Side-chain changes in a nanobody against the enamine deaminase RidA

An arginine at the very end of the target chain is the most distinctive residue of this site, with a tryptophan, an alanine and a tyrosine from the binder gathered around it. The target is the enamine deaminase RidA from Pseudomonadota, and the binder is a nanobody (VHH). All structures and outcomes here are computed predictions, and none comes from an experiment.

Target sequence: MKKPIIPEEFKHYFDDWHFSPAIESDGTVYLSGVTAARKDKQISTNPEEQFHDAFYKLGVYLNAAGLTYDDILEMTTFHIDLKKHIDVFSKVKDEYVKKPFPAWSAIGVSEFIPLNALVEMRVVARR

Starting nanobody: QWQLVESGGGLVQAGGSLRLSCTASGFTFSESPMGWYRQTAGNEREWVAAIYPTGDTLYADSVKGRFTISRDNAKNTVYLQMNSLKPEDTAVYYCAASVLLPGPGRPPRRYWGQGTPVTVSS

Computed backbone of the complex, before any changes:
């Protein structure tokens, strides 16, 4: 049976955009893509600051399930201008994601829906 | 300071029951999902059950139908009722929460209680 996980700050994703921030089934938690977007706030145009904001938002999703970054099994990260930003992104990622490291794919893309978004993170975690 | 304290463990015969308690302090308990984990010697901690602030519950397959997680927000306490215990349930049981620390750039951390031992004899 699937259970939606809906942090209060992001209830509008469920109510208005018709997706769940995360879904849990049998101890596995599947997260929707996470950008630095917050309701009624502009995404920072500074890449390092934005990546920290995106990881903080990822933490909010995980915390709503009672989990943390250490429970991540797999990450797929989508990037605008991947080669330009990957070194800064990797530096920021190392502050949150520690050994043993999750599986990771980093992929360049042309655009995201939120204005100024440089990264979207798709995560699978497990209890 | 943030604290989790487990109690209620002990020695019990197979087929018996125990009720574990975990009392929390130092955070807003009513807004936090809570979990129970267990660990045998030489193994990693294994998830047992979770309860959301809404009261929704989830269980590992190995305990479904035998264990019940519940919460009492007025007492800042989460419980694990363990029925039909088997020798395989022998472990140290830990209560856990994930907490967002105050301050910018601080990652959330998992907090654990000290653990309460449960031994199920055959």
């Amino acid at each position: 049976m699937k259970k939606p996980i809906i942090p209060e700050e992001f209830k509008h994703y469920f109510d208005d955009w018709h997706f769940s921030p995360a879904i849990e089934s049998d101890g596995t938690v599947y997260l929707s893509g996470v950008t630095a977007a917050r309701k009624d706030k502009q995404i920072s145009t500074n890449p390092e600051e934005q990546f920290h904001d995106a990881f903080y938002k990822l933490g909010v999703y995980l915390n709503a399930a009672g989990l943390t970054y250490d429970d991540i099994l797999e990450m797929t990260t989508f990037h605008i201008d991947l080669k330009k930003h990957i070194d800064v992104f990797s530096k920021v990622k190392d502050e949150y994601v520690k050994k043993p490291f999750p599986a990771w794919s980093a992929i360049g893309v042309s655009e995201f829906i939120p204005l100024n978004a440089l990264v979207e993170m798709r995560v699978v975690a497990r209890r | 300071q943030w604290q989790l304290v487990e109690s209620g463990g002990g020695l019990v015969q197979a087929g018996g029951s125990l009720r574990l308690s975990c009392t929390a302090s130092g955070f807003t308990f009513s807004e936090s999902p809570m979990g129970w984990y267990r660990q045998t010697a030489g193994n990693e901690r294994e998830w047992v059950a979770a309860i959301y602030p809404t009261g929704d519950t989830l269980y590992a397959d190995s305990v479904k139908g035998r264990f019940t997680i519940s919460r009492d927000n007025a007492k800042n306490t989460v419980y694990l009722q363990m029925n039909s215990l088997k020798p395989e349930d022998t472990a140290v049981y830990y209560c856990a929460a994930s907490v967002l620390l105050p301050g910018p750039g601080r990652p959330p951390r998992r907090y654990w209680g000290q653990g309460t031992p449960v031994t199920v004899s055959s």

Numbering runs sequentially along each chain and follows no antibody scheme. That arginine is target R127. In the starting design, binder W47 and A50 rest against it, and Y52 of CDR2 hydrogen-bonds to it and to target E24. CDR1 meets a helix end at target A64, A65 and G66, while CDR3 runs past target N63 and Y69 and reaches D71. Each mutant is built on and compared with the best design so far, called the template.

1. P33Y comes out far behind the starting design in the prediction. Binder P33, in CDR1, lies against target A64, A65 and G66, a surface of backbone and methyl groups. With tyrosine there, the nanobody cannot be placed with confidence, so there are no new contacts to read. A plausible inference is that the ring is too large for such a close approach.

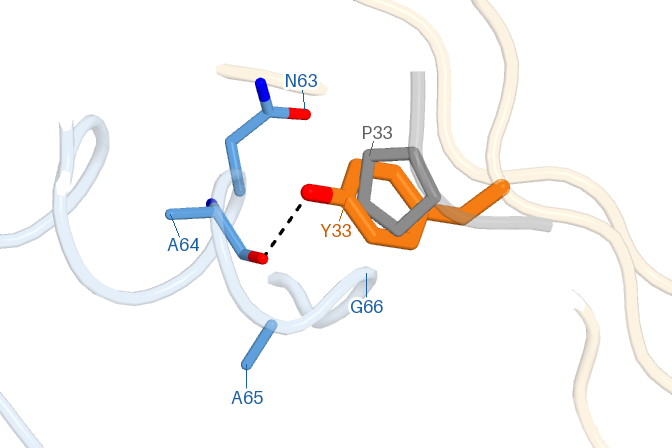
P33Y beside target N63, A64, A65 and G66, with the old side chain in gray, the new one in orange and the target's residues in blue. Each close-up shows one of several predicted models, with close polar atoms joined by dashes; the text counts only contacts that most of the models share.

2. P33V comes out ahead in the prediction. Valine keeps the contact with target A65 and G66, though it gives up proline's contact with A64. The contacts alone do not explain the gain. A compact, branched side chain may sit better on the helix end, or the loop may benefit from losing proline's backbone constraint. V33 goes into the template.

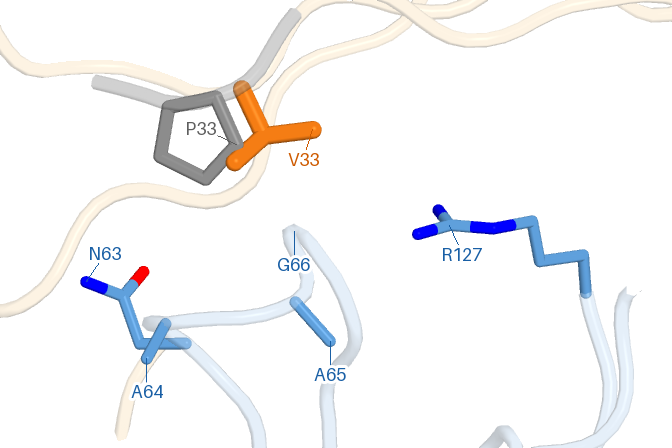
P33V with target N63 through G66 and R127.

3. P107S + R109W falls far behind the template in the prediction. Both changes are in CDR3, where P107 lies against the rings of target Y69 and Y96, and R109 only grazes target T68. The mutant yields no reliable model of the complex. Proline often pairs well with aromatic faces, and tryptophan is bulky, so either change could be responsible.

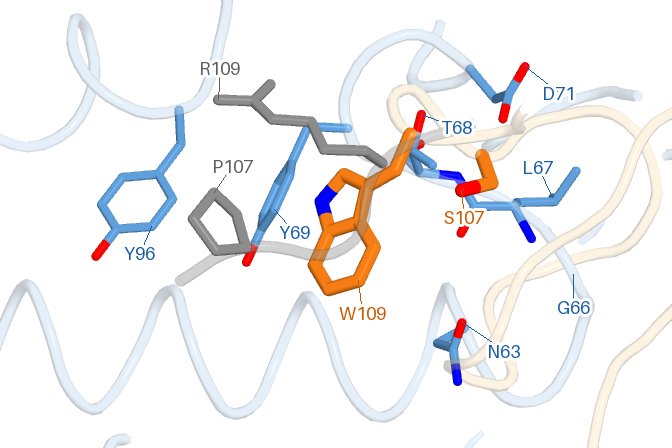
P107S + R109W laid onto the earlier design's pose, near target T68, Y69, D71 and Y96.

4. L58V moves ahead in the prediction. Leucine at this CDR2 position touches target E24, and valine touches both E24 and R127. The shorter side chain perhaps lets this part of the binder settle closer to the charged pair that binder Y52 also engages. The template now carries V33 and V58.

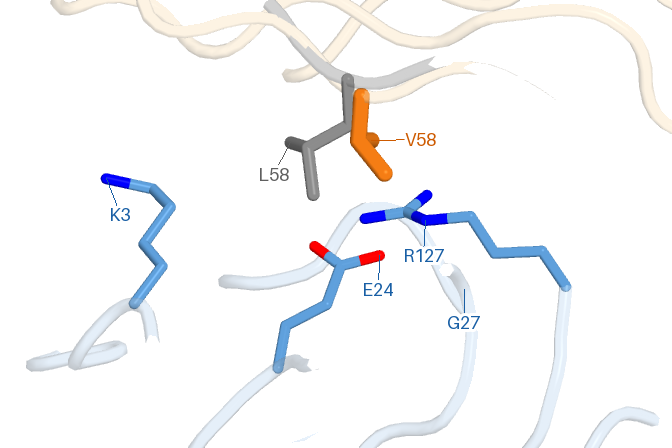
L58V among target K3, E24, G27 and R127.

5. With V58Y + P107S, the prediction puts the mutant far behind. Binder Y58 reaches target K3, E24 and S25 but lacks valine's contact with R127, and binder Y52 comes away from K3. In CDR3, S107 keeps target Y69 and loses Y96, while binder R106 picks up target Y56. The new tyrosine may crowd its CDR2 neighbor, or serine may cover the aromatic patch poorly. The effects cannot be separated here.

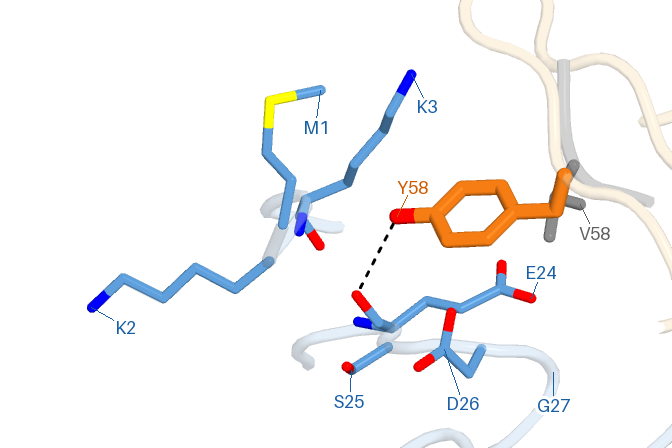
The V58Y change with target M1 through K3 and E24 through G27.

6. Y52Q lands far behind in the prediction. In the template, binder Y52 lies against target K3 and A65 and hydrogen-bonds to E24 and R127. Glutamine instead bonds to the backbone of target A64. The neighbors loosen too: binder V33 leaves target A65, A50 leaves R127 and D56 leaves K3, although the backbone of binder T57 gains a hydrogen bond to K3. The likely lesson is that this spot needs a ring to fill the space as well as a polar tip, and glutamine offers only the tip.

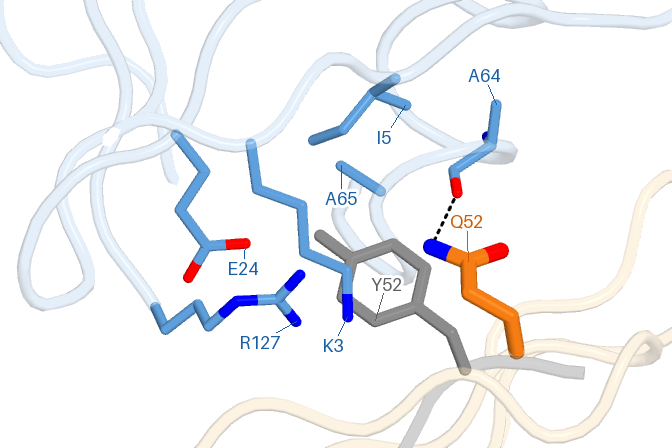
Y52Q surrounded by target K3, I5, E24, A64, A65 and R127.

7. R110N also trails the template by a wide margin in the prediction. Binder R110, in CDR3, forms a salt bridge with target D71, and with asparagine the binding mode becomes uncertain. Asparagine is neutral and much shorter, which suggests that the charge and reach of arginine help hold CDR3 in place.

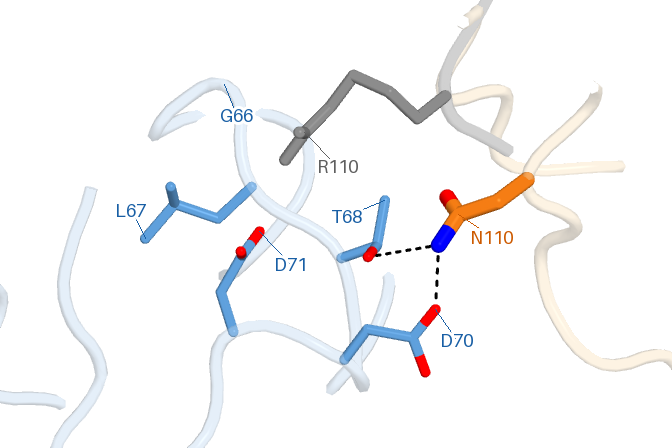
R110N near target G66, L67, T68, D70 and D71.

8. T54D + L100Q comes out ahead in the prediction. In CDR2, T54 hardly reaches target K3, whereas D54 forms a salt bridge with it. In CDR3, Q100 lies against target V60 and N63 as leucine does, but without the backbone hydrogen bond to N63. The new charge pair is the more obvious explanation, though neither change is tested alone. Both join the template.

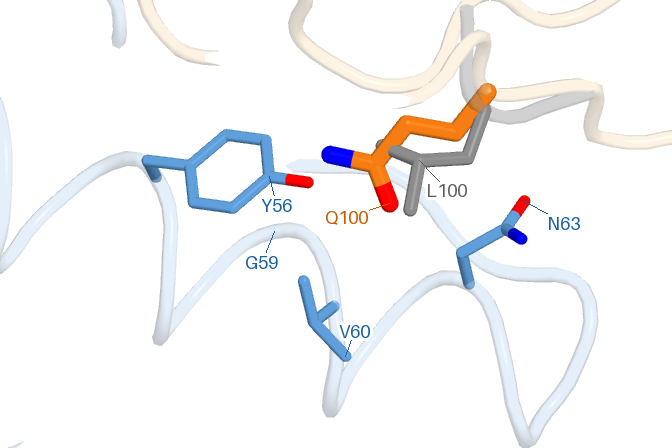
The L100Q change beside target Y56, G59, V60 and N63.

9. Q100P + P108A ends up behind in the prediction. Binder P108 nestles among target G59, N63, T68 and Y69, and alanine retains only T68. P100 loses target V60 and merely brushes N63. The hydrogen bonds nearby rearrange: binder S98 lets go of target N63 and L67 and bonds to the backbone of G66, while the backbone of binder V99 takes up N63. Removing one proline and adding another probably reshapes CDR3, but each change's share is unknown.

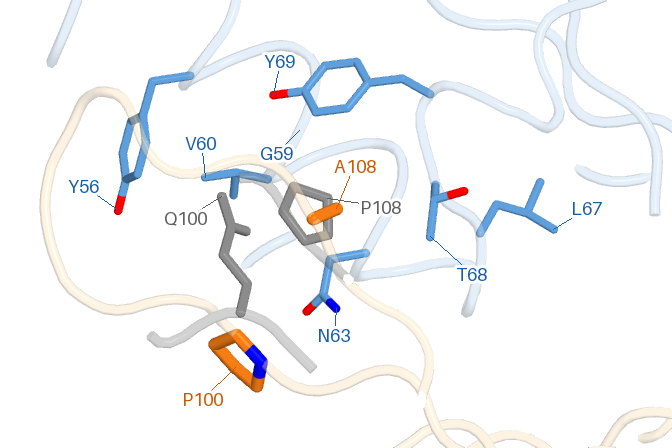
Q100P + P108A with target Y56, G59, V60, N63, T68 and Y69.

10. V33Y drops far behind in the prediction. Locally the tyrosine looks reasonable, since it keeps valine's contacts with target A65 and G66 and both touches and hydrogen-bonds to R127. Elsewhere, binder A50 loses R127, binder V58 loses target D26, and the salt bridge from framework K64 to D26 breaks. The ring seems to make its own contacts at its neighbors' expense, which fits the result for P33Y.

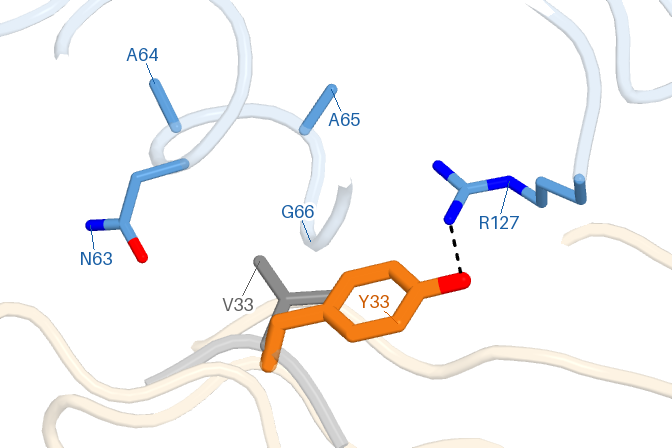
V33Y next to target N63 through G66 and R127.

11. For V33A + A50G, the predicted result is far behind the template. Where valine sits firmly on target A65 and G66, A33 only skims the helix end. In CDR2, G50 has no lasting contact to replace that of alanine with target R127. New hydrogen bonds, from the backbone of binder V99 to target N63 and from binder Q100 to the backbone of target V60, do not compensate. Trimming these small side chains presumably leaves gaps, though either change could dominate.

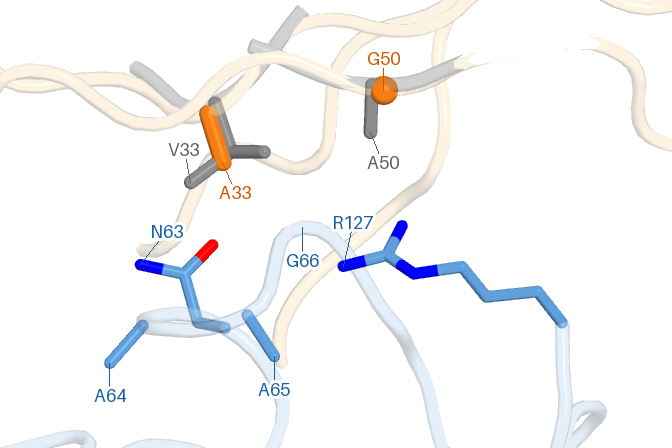
V33A + A50G with target A64, A65, G66 and R127.

12. S98Y comes out a long way behind in the prediction. Binder S98, near the start of CDR3, tucks against target G66 and L67 and hydrogen-bonds to N63 and the L67 backbone. Tyrosine still touches G66 and L67 and extends to T68, but its hydrogen bonding moves to target D71. Binder P108 loses target N63 and T68, while binder V58 regains R127. A hydroxyl held close to the backbone appears to suit this spot better than one at the end of a ring.

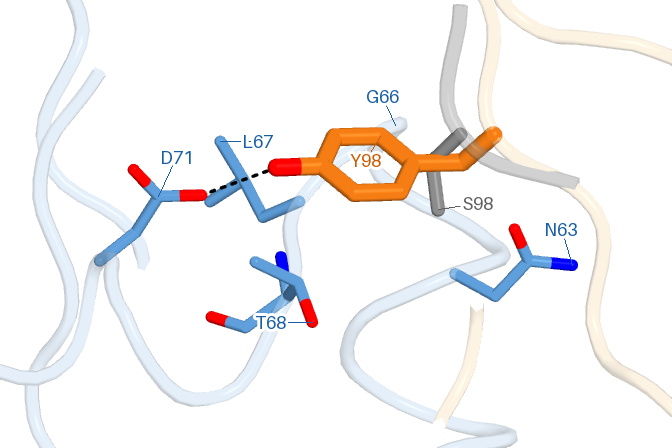
S98Y among target N63, G66, L67, T68 and D71.

13. S98T + P107G pulls ahead in the prediction. Threonine preserves serine's hydrogen bond to target N63 and its contact with G66 and L67, though not the bond to the L67 backbone. G107 gives up nearly all of proline's contact with target Y69 and Y96, but the backbone of binder G105 now hydrogen-bonds to Y96. Binder Q100 moves off target V60 and N63. Given these losses, the contacts do not readily explain the gain. Glycine may let the loop adopt a better shape, or threonine may steady its base. Both changes enter the template.

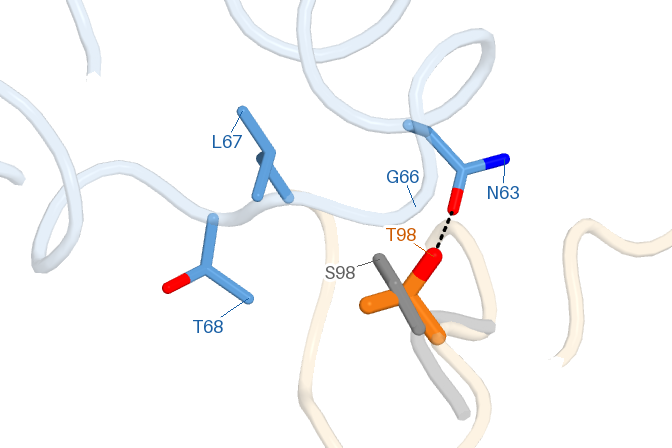
The S98T change beside target N63, G66, L67 and T68.

14. The prediction places Y52N + V58I far behind. Binder N52 holds none of tyrosine's contacts with target K3, I5, E24, A65 and R127, and I58 keeps target E24 but loses D26. Binder A50 leaves R127, and binder D54 and D56 lose their salt bridges to K3. Binder T98 gains some contact with target N63, but binder D61 ends up near the like charge of target D26. Loss of the ring is the likelier cause, given Y52Q, although isoleucine may contribute.

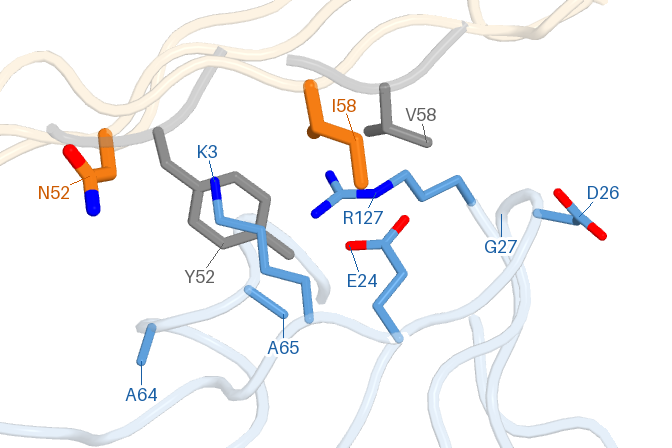
Y52N + V58I with target K3, E24, D26, A65 and R127.

15. D56Y + R110Q comes out far behind in the prediction. In the template, binder D56 in CDR2 pairs with target K3, while R110 pairs with target D71, lies along T68 and hydrogen-bonds to the G66 backbone. The mutant docks differently, with its new tyrosine against the target's own Y56 and Q110 just brushing target Q42. Removing charge pairs on both sides of the interface plausibly undoes the original arrangement, and R110N suggests that losing the arginine could be enough.

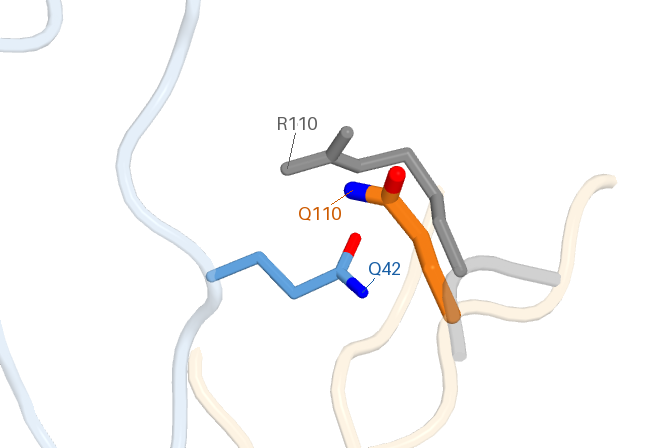
The R110Q change near target Q42, with the old binder laid onto the new pose.

The best design of the series is mutant 13, which carries P33V + T54D + L58V + S98T + L100Q + P107G. It comes out far ahead of the starting design in the prediction, and its interface is modelled with confidence.

Final nanobody: QWQLVESGGGLVQAGGSLRLSCTASGFTFSESVMGWYRQTAGNEREWVAAIYPDGDTVYADSVKGRFTISRDNAKNTVYLQMNSLKPEDTAVYYCAATVQLPGPGRGPRRYWGQGTPVTVSS

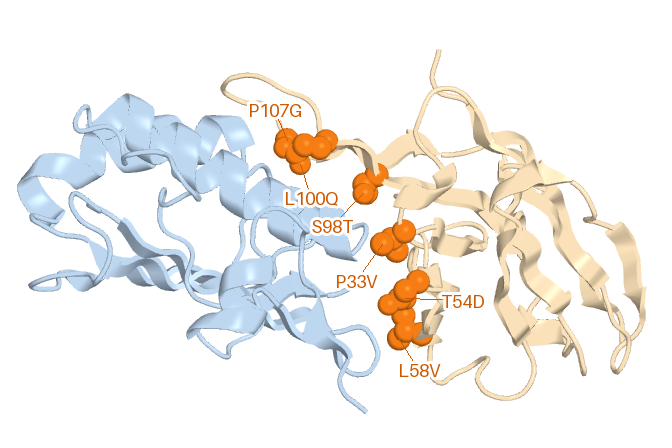
The whole final complex, with the target in pale blue, the binder in pale orange and the side chains that differ from the start as orange spheres.

As for what this target wants from a binder, the predictions favor a tyrosine at binder position 52, with its ring against target K3, I5 and A65 and its hydroxyl toward E24 and R127. Binder W47 and A50 complete the packing around R127. They also favor complementary charges around this center: binder R110 for target D71, binder D54 and D56 for target K3, and binder K64 for target D26. Of these charges, only R110 is tested by a single change.

Where the chains approach closely, the predictions prefer compact side chains: valine at binder positions 33 and 58, and a small hydroxyl residue at 98 facing target N63. The best design also keeps P108 against target G59 and Y69 and carries Q100 and G107, although the evidence for these comes from paired changes. The things to avoid are tyrosine at 33 or 98, an amide in place of Y52, and a neutral amide in place of R110. Shrinking 33 and 50 together is also predicted to cost a great deal.